# Nanobody swaps against a Protobothrops metalloproteinase

The target was the zinc metalloproteinase/disintegrin from Protobothrops mucrosquamatus.

Target sequence: QQRFPQRYVKLAIVVDYRMYIKYNRDSNKITVRVHEMVNHVNEMYKPLNVAITLSLLRIWSTRDLITVQSDSKVTLGSFGDWRKTVLLKQQSHDCAHLLTDITFTKNVIGVAYKKGMCDPKLSVGLVQDYSSNVFVVAAIMTHELGHNLGMEHDEDENGKKCKCDTCIMSPAISDPPAQLFSDCSKNDYHTFLTNSKPQCILNAP

Starting nanobody, numbered sequentially along the chain: QLQLVESGGGLVQAGGSMRLSCAASRNFLYLPMGWHRQAPGKQRELVAKILGGRTDYADSVKGRFTISRDNTKNTVYLQMNSLKVEDTAVYYCAAQASFSGSTYWGQGTQVTVSS

The two are predicted to dock like this:
Amino acid sequence: QQRFPQRYVKLAIVVDYRMYIKYNRDSNKITVRVHEMVNHVNEMYKPLNVAITLSLLRIWSTRDLITVQSDSKVTLGSFGDWRKTVLLKQQSHDCAHLLTDITFTKNVIGVAYKKGMCDPKLSVGLVQDYSSNVFVVAAIMTHELGHNLGMEHDEDENGKKCKCDTCIMSPAISDPPAQLFSDCSKNDYHTFLTNSKPQCILNAP
Amino acid sequence: QLQLVESGGGLVQAGGSMRLSCAASRNFLYLPMGWHRQAPGKQRELVAKILGGRTDYADSVKGRFTISRDNTKNTVYLQMNSLKVEDTAVYYCAAQASFSGSTYWGQGTQVTVSS
């Protein structure tokens, strides 16, 4: 059986002002939820021999430090710029995800740059706090991190169809949320490691 | 893969009632679903949508049409009452793929309201 080399993603989570208000300005409650979320993300990545750790948690408790807007691609770009010019200069980390309570246009619940892992601007994603069920939001985060690590959707409008009933890189969330990567996702990740050789995920935290 | 299967269309007299059904393939949580229609010579327009427990209706159908969802069957219904000749259209079921932002469409079902 194919084995994956050990890799480590030092993940930063940034929580926007909408989230802060949603949880009644309770930073402790948000912190507990983020830790639970990242623990579940880590569990889902174990079969790929990737350890996911929460290296940084930043809560925007006064105001958003970017314009968080409903166009998810615009917001992703703004977050990437802010991560590169501000966050990365403050503390080292491999990837940053913005956890937000905004509703994006087209009912998109997450977005990330593909193959962006280790890039100063592109190693980012957005995750909507879509459900009170932490397993659902963890599945969204796992999906977006999959994009950062080079994974494509399991199915697309061009006829690609990976054999997987309920897998993480499905183009839609499932009930219950998926917990496993498809063979296509594993192949995409292996290709990403081979071609891009992301150096920041080699070292343990 | 998402597939949508529509049923329930046909011919009905003005003032009558009809129920449309749309079955989506299983394994989707919080799938935004809805009904659109396209009358001859017109653009496709939203009729009703449902996301979670929230519903939205076009002004032309409020009070007459009701959208509902059976999450155990992943099926969306459109109950159409007090039908008018103006409601004559091809009715399409739609679903939103949340990660890609794509809209999945059914094949459509004809509803014809005769005077």

Nothing here was measured; every structure and every effect on binding was predicted.

## Design 1: P32N+S98W+S100Q

P32N+S98W+S100Q ranked far worse than the start, which remained the working design. The binder's P32, in CDR1, had rested against target N107, and S98, in CDR3, had shared a backbone hydrogen bond with target I109. Afterward the nanobody could not be placed reliably. Tryptophan may have crowded that backbone pairing, though no swap was isolated.

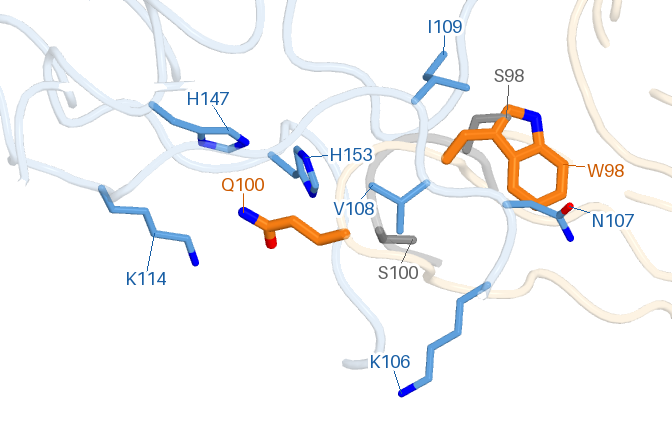
S98W+S100Q near target N107, I109 and H153, with old side chains gray, new ones orange and target residues blue. Each close-up shows one of several predicted models, with close polar atoms joined by dashes; some don't hold up in repeat predictions, and the text doesn't count them.

## Design 2: F28T+Y30N+Q96G+S98F

Predicted binding was reduced by F28T+Y30N+Q96G+S98F. The swaps removed the binder's Y30 ring, which had lain against target Y130 and V136, and its Q96 amide, which had hydrogen-bonded to the backbone of target K106. Binder F28 had lacked a steady partner. The new complex was too uncertain to show which change mattered.

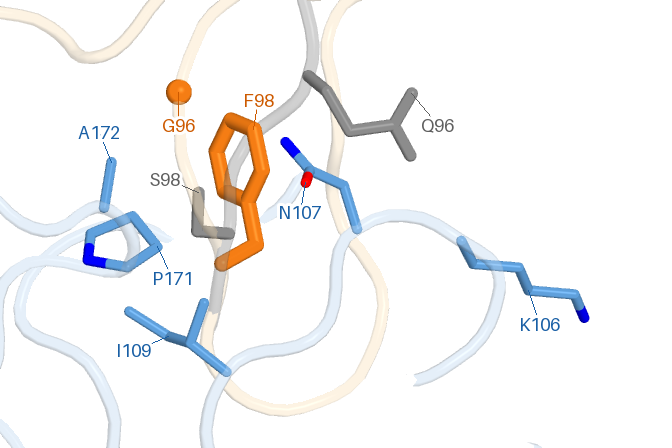
Q96G+S98F with target K106, N107 and I109.

## Design 3: F28N+P32Q+Q96D+S100N

F28N+P32Q+Q96D+S100N was computed to be strongly unfavorable, and no dependable binding geometry emerged. Glutamine replaced the rigid proline beside target N107, while aspartate at binder position 96 could not donate the hydrogen bond that glutamine could offer the backbone of target K106. Either might have contributed.

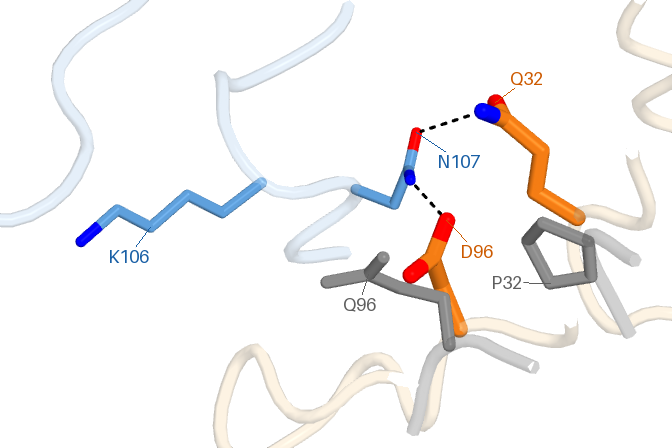
P32Q+Q96D beside target K106 and N107.

## Design 4: F99L

The single CDR3 swap F99L ranked better and became the working design. Phenylalanine had occupied a largely hydrophobic pocket formed by target I109, I140, H143, P171, A172 and I173. Leucine kept all of these contacts except I140, retained the backbone hydrogen bond to target P171, and added one from its backbone to target H153.

Nearby, binder S100 gained a backbone pairing with target P171. The backbone of binder L2 bonded to target E155, while that of Y30 lost its bond to target Y130. The smaller, still hydrophobic side chain plausibly let the loop settle more snugly.

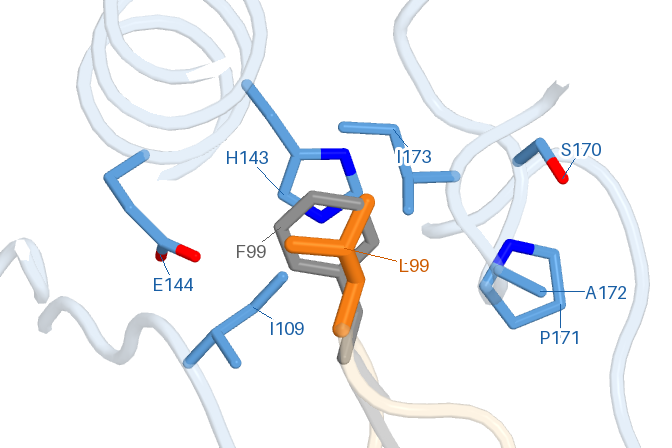
F99L among target I109, H143, P171, A172 and I173.

## Design 5: L29V+A97M+L99Q+T103N

The predicted effect of L29V+A97M+L99Q+T103N was strongly negative, leaving the nanobody's placement uncertain. Binder L29 had touched target V136 and D175, and A97 had sat against target P171. Burying a polar amide in the pocket used by binder L99 was a likely cost, but could not be separated from the other swaps.

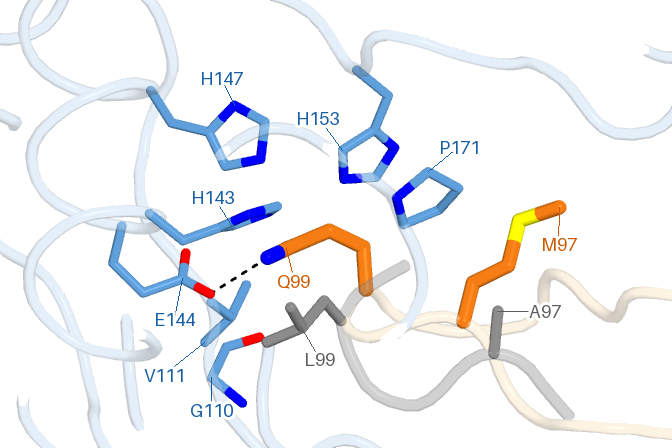
A97M+L99Q with target H143, E144, H153 and P171.

## Design 6: F28T+P32M+L99M

F28T+P32M+L99M ranked far below the working design. It altered the binder's contacts with target A172, target N107 and the hydrophobic pocket at once, and gave no trustworthy complex. Methionine kept position 99 nonpolar, so polarity there was not the explanation; the cause remained open.

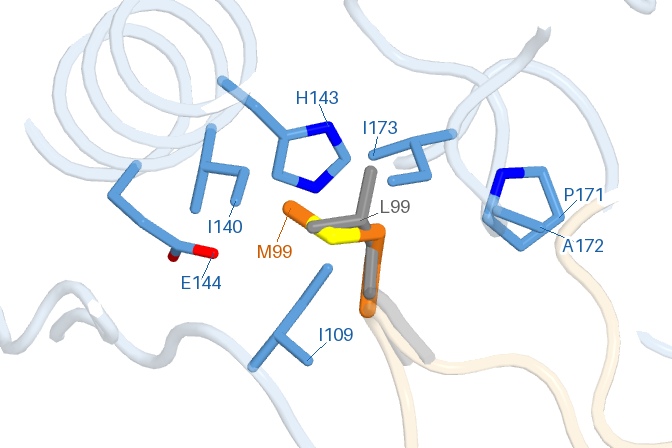
L99M with target I109, I140, H143 and I173.

## Design 7: F28Y+Y30G+Q96E+L99F

Predicted binding was essentially unchanged by F28Y+Y30G+Q96E+L99F, and the swaps were not kept. Binder Y28 added target S174 to the existing A172 contact. G30 gave up ring packing, but its backbone hydrogen-bonded to target N107 and Y130.

In CDR3, E96 lost the bond to target K106, F99 reached target I140 again, and S100 lost its pairing with target P171. Gains and losses apparently cancelled.

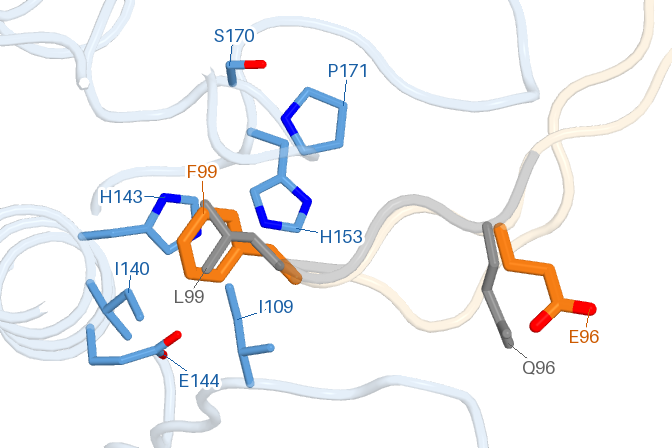
Q96E+L99F with target I109, I140, H143 and P171.

## Design 8: Q96D+A97V+S100T

Q96D+A97V+S100T was computed to be highly unfavorable, with no reliable bound arrangement. It removed the binder amide that had bonded to target K106 and put branched side chains at two positions touching target P171. Either the lost bond or crowding could have unsettled CDR3.

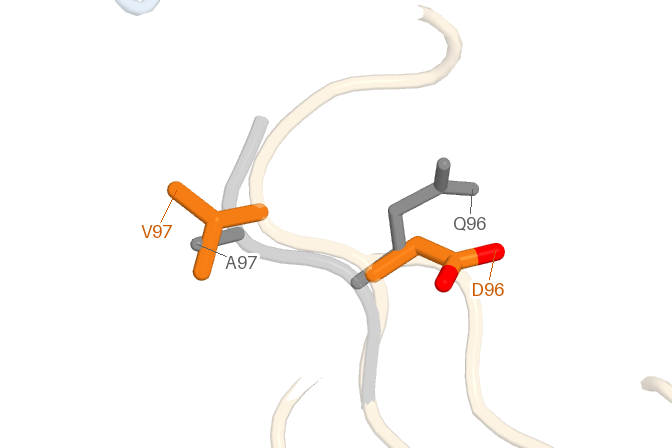
Q96D+A97V, with the old binder laid onto the new pose.

## Design 9: F28Y+P32L+G52R+S100T

Predicted binding improved with F28Y+P32L+G52R+S100T, and all four swaps joined F99L in the working design. Binder Y28 spread across target S170, P171 and A172, where phenylalanine had met only A172. L32 kept the contact with target N107. In CDR2, where glycine had had no steady partner, R52 reached target Y130 and hydrogen-bonded to its backbone.

Binder T100 retained the pairing with target P171 and pressed against target H153, although L99 lost its bond to that histidine. Broader coverage by all three loops probably helped, but no single swap could be credited.

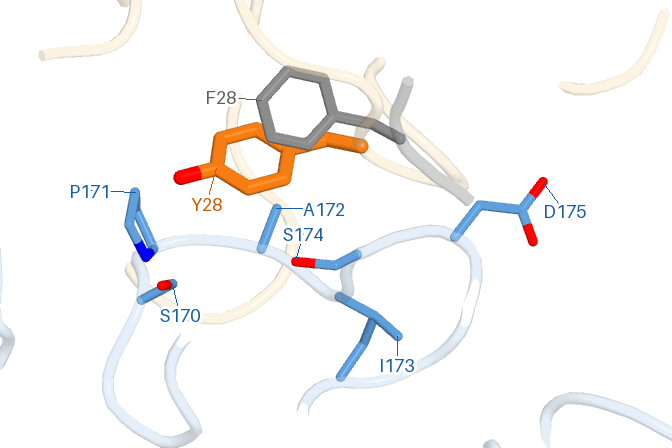
F28Y beside the target stretch from S170 to D175.

## Design 10: L29I+Y30G+S98N

L29I+Y30G+S98N had a positive predicted effect and was carried into the working design. Like serine, binder N98 paired with the backbone of target I109, but it also touched target N107 and A172 and hydrogen-bonded to the backbone of I173. Its short amide thus seemed suited to bridging two sides of the cleft.

Binder I29 kept its backbone bond to target I173 and shifted its packing from S174 to I173. G30 still bonded to target N107, though the ring contacts with target Y130 and V136 vanished, as did binder R52's hydrogen bond. The individual contributions were not resolved.

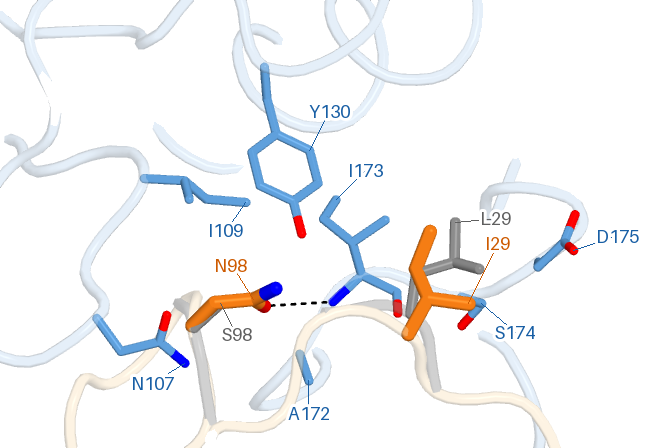
L29I+S98N with target N107, I109, I173 and D175.

## Design 11: N98L+L99F+T100S

N98L+L99F+T100S ranked far worse. Binder L98 kept the backbone pairing with target I109, but its side chain could not hydrogen-bond to target I173. F99 reached target I140, while S100 only grazed target H153 and P171. As in earlier models with F99, position 100 lacked its backbone bond, suggesting that the ring displaced this part of the loop.

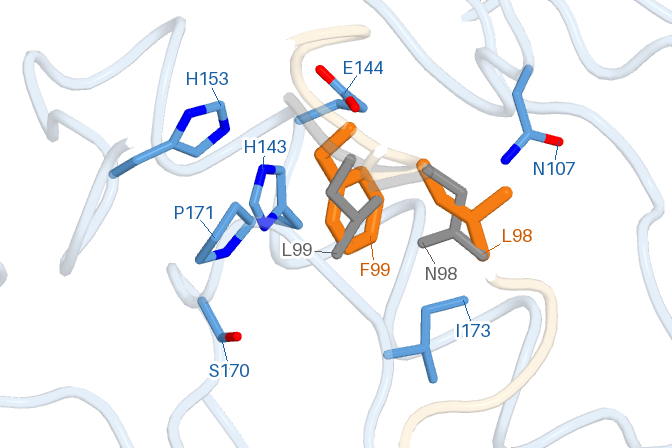
N98L+L99F with target N107, H143, P171 and I173.

## Design 12: Y28E+A97V+G101Y

Y28E+A97V+G101Y sharply reduced predicted binding, and the complex became ill-defined. A charged side chain replaced the binder ring that had covered target P171, A172 and S174. Bulk was also added at binder A97, beside target P171, and at G101, which had only brushed target K106 and V108. Lost packing and loop strain were both plausible.

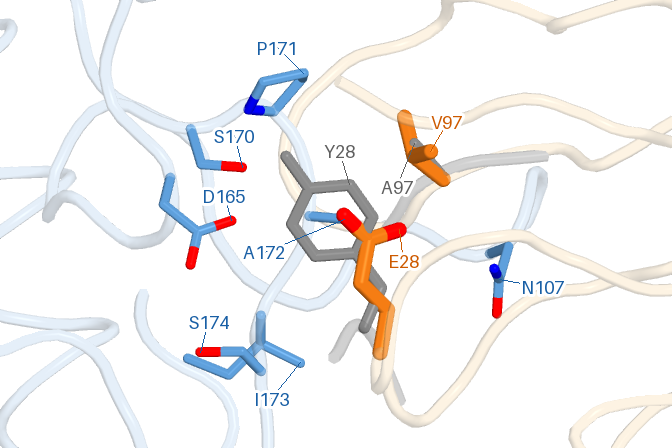
Y28E+A97V with target P171, A172 and S174.

## Design 13: L31F+Q96W+T100Y

The predicted effect of L31F+Q96W+T100Y was large and negative. Binder L31 had made little contact, but Q96 had bonded to target K106 and N107, and T100 had fitted against target H153 and P171. Three aromatic rings may have been too bulky, although the resulting model was too uncertain to locate a clash.

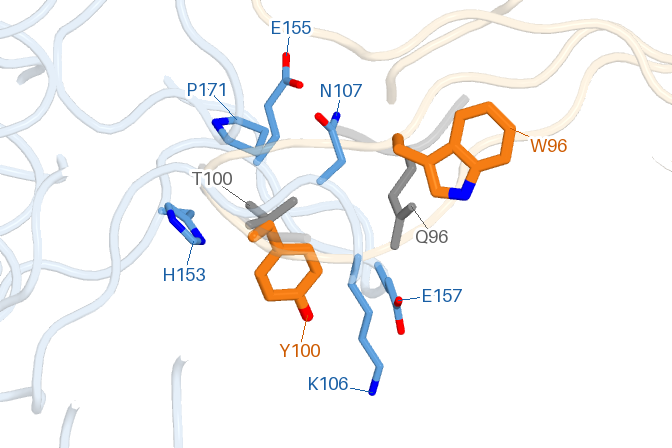
Q96W+T100Y with target K106, N107, H153 and P171.

## Design 14: Q96T+N98M+T100Y

Q96T+N98M+T100Y was computed to be very unfavorable and yielded no credible placement. The binder lost the amides that had bonded to the target backbone at K106 and I173, and again carried tyrosine where compact threonine had met target H153. Any of these could have been responsible.

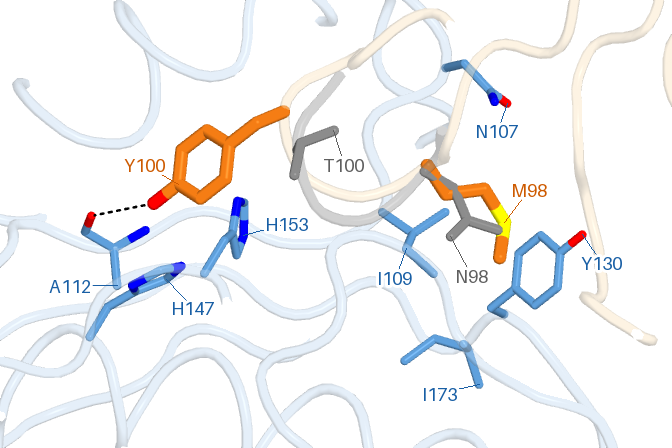
N98M+T100Y with target N107, I109, H153 and I173.

## Design 15: Q96N+N98Y+T100Y

With Q96N+N98Y+T100Y the nanobody ranked far worse and had no well-defined position. Binder residue 96 retained an amide, though with less reach toward target K106. Tyrosines on both sides of binder L99 may have obstructed the close backbone pairings with target I109 and P171.

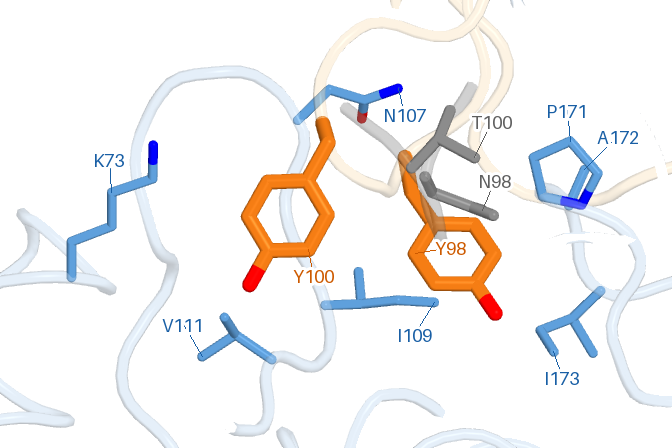
N98Y+T100Y with target I109, P171, A172 and I173.

## Design 16: Q96L+A97L+T100S+S102E

Q96L+A97L+T100S+S102E was computed to be about neutral and was not adopted. Binder L96 stayed against target K106 and N107 without glutamine's hydrogen bonds, L97 extended to target A172, and S100 preserved threonine's contacts.

Binder E102 bonded to the backbone of target E157, formerly serine's partner, but brought like charges together. New salt bridges from binder R26 to target E155 and D165 may have offset the costs.

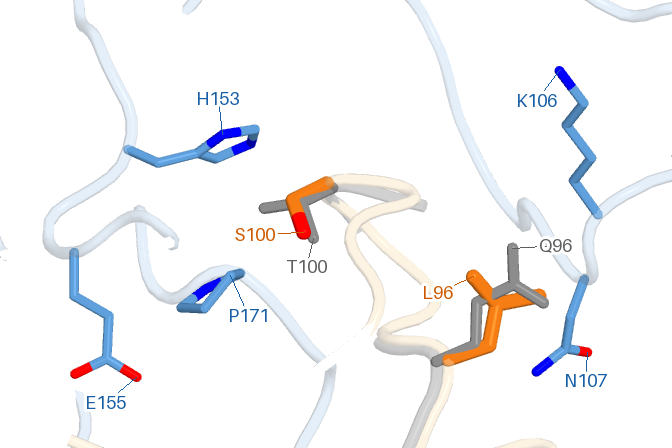
Q96L+T100S with target K106, N107, H153 and P171.

## Design 17: N27K+A97N+L99Y

N27K+A97N+L99Y reduced predicted binding. Binder K27 lost the backbone pairing with target D175, while N97 stayed on target P171 and gained a bond to target N107. Y99 met target G110 and E144 but left I173, and both it and binder T100 lost their backbone bonds to target P171. The longer, hydroxyl-bearing ring probably sat poorly in the pocket, though it was not tested alone.

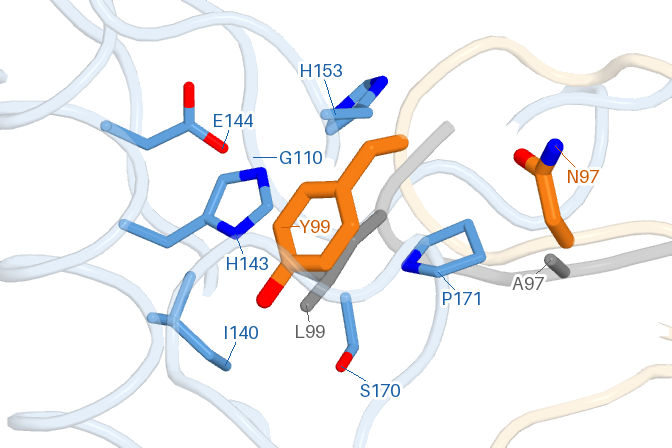
A97N+L99Y with target G110, H143, E144 and P171.

## Design 18: A97L+N98Q+T100S

A97L+N98Q+T100S ranked slightly worse, so the working design stood. Binder Q98 kept the pairing with target I109 but bonded to target Y130 instead of I173, perhaps because of its extra length. L97 added contact with target A172, and S100 held target P171 but lost H153.

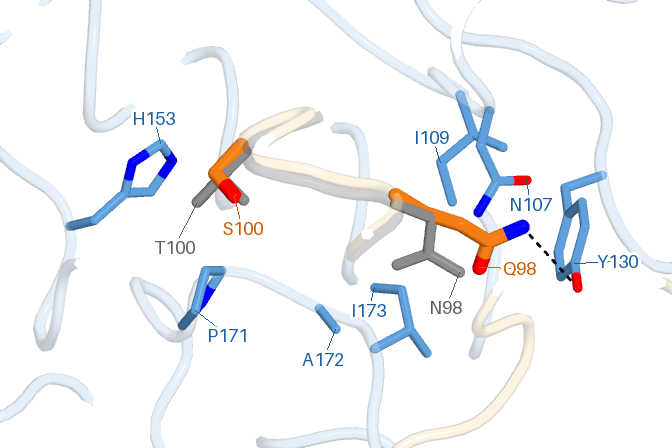
N98Q+T100S with target I109, Y130, P171 and I173.

## The resulting nanobody and what the target favored

Design 10 was the best overall, carrying F28Y+L29I+Y30G+P32L+G52R+S98N+F99L+S100T. It ranked far better than the start, with a confidently predicted interface.

Final sequence: QLQLVESGGGLVQAGGSMRLSCAASRNYIGLLMGWHRQAPGKQRELVAKILRGRTDYADSVKGRFTISRDNTKNTVYLQMNSLKVEDTAVYYCAAQANLTGSTYWGQGTQVTVSS

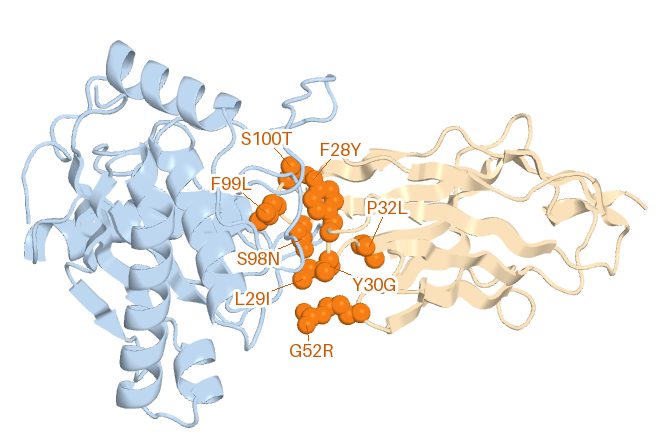
The whole complex, with the target pale blue, the binder pale orange and side chains differing from the start as orange spheres.

The predictions favored a CDR3 whose backbone paired with target I109 and P171. At its center they preferred leucine at binder position 99, the only swap tested alone, in the hydrophobic pocket beside target H143. The best combination flanked it with a short amide at 98, reaching the backbone of target I173, and a small residue at 100, where threonine was retained and serine could make the same contacts.

Around this core, the favored binder laid an aromatic residue at 28 on target P171 and A172, paired the backbones of 27 and 29 with target D175 and I173, and reached target Y130 with R52. Its G30, L32 and Q96 engaged target N107, with Q96 also bonding to target K106, although glutamate or leucine at 96 was tolerated in some combinations.

The predictions disfavored designs with aromatics at binder positions 98 or 100, glutamine or tyrosine at 99, aspartate at 96, valine at 97, or no ring at 28. These all came with other swaps, so they were patterns to avoid rather than established individual causes.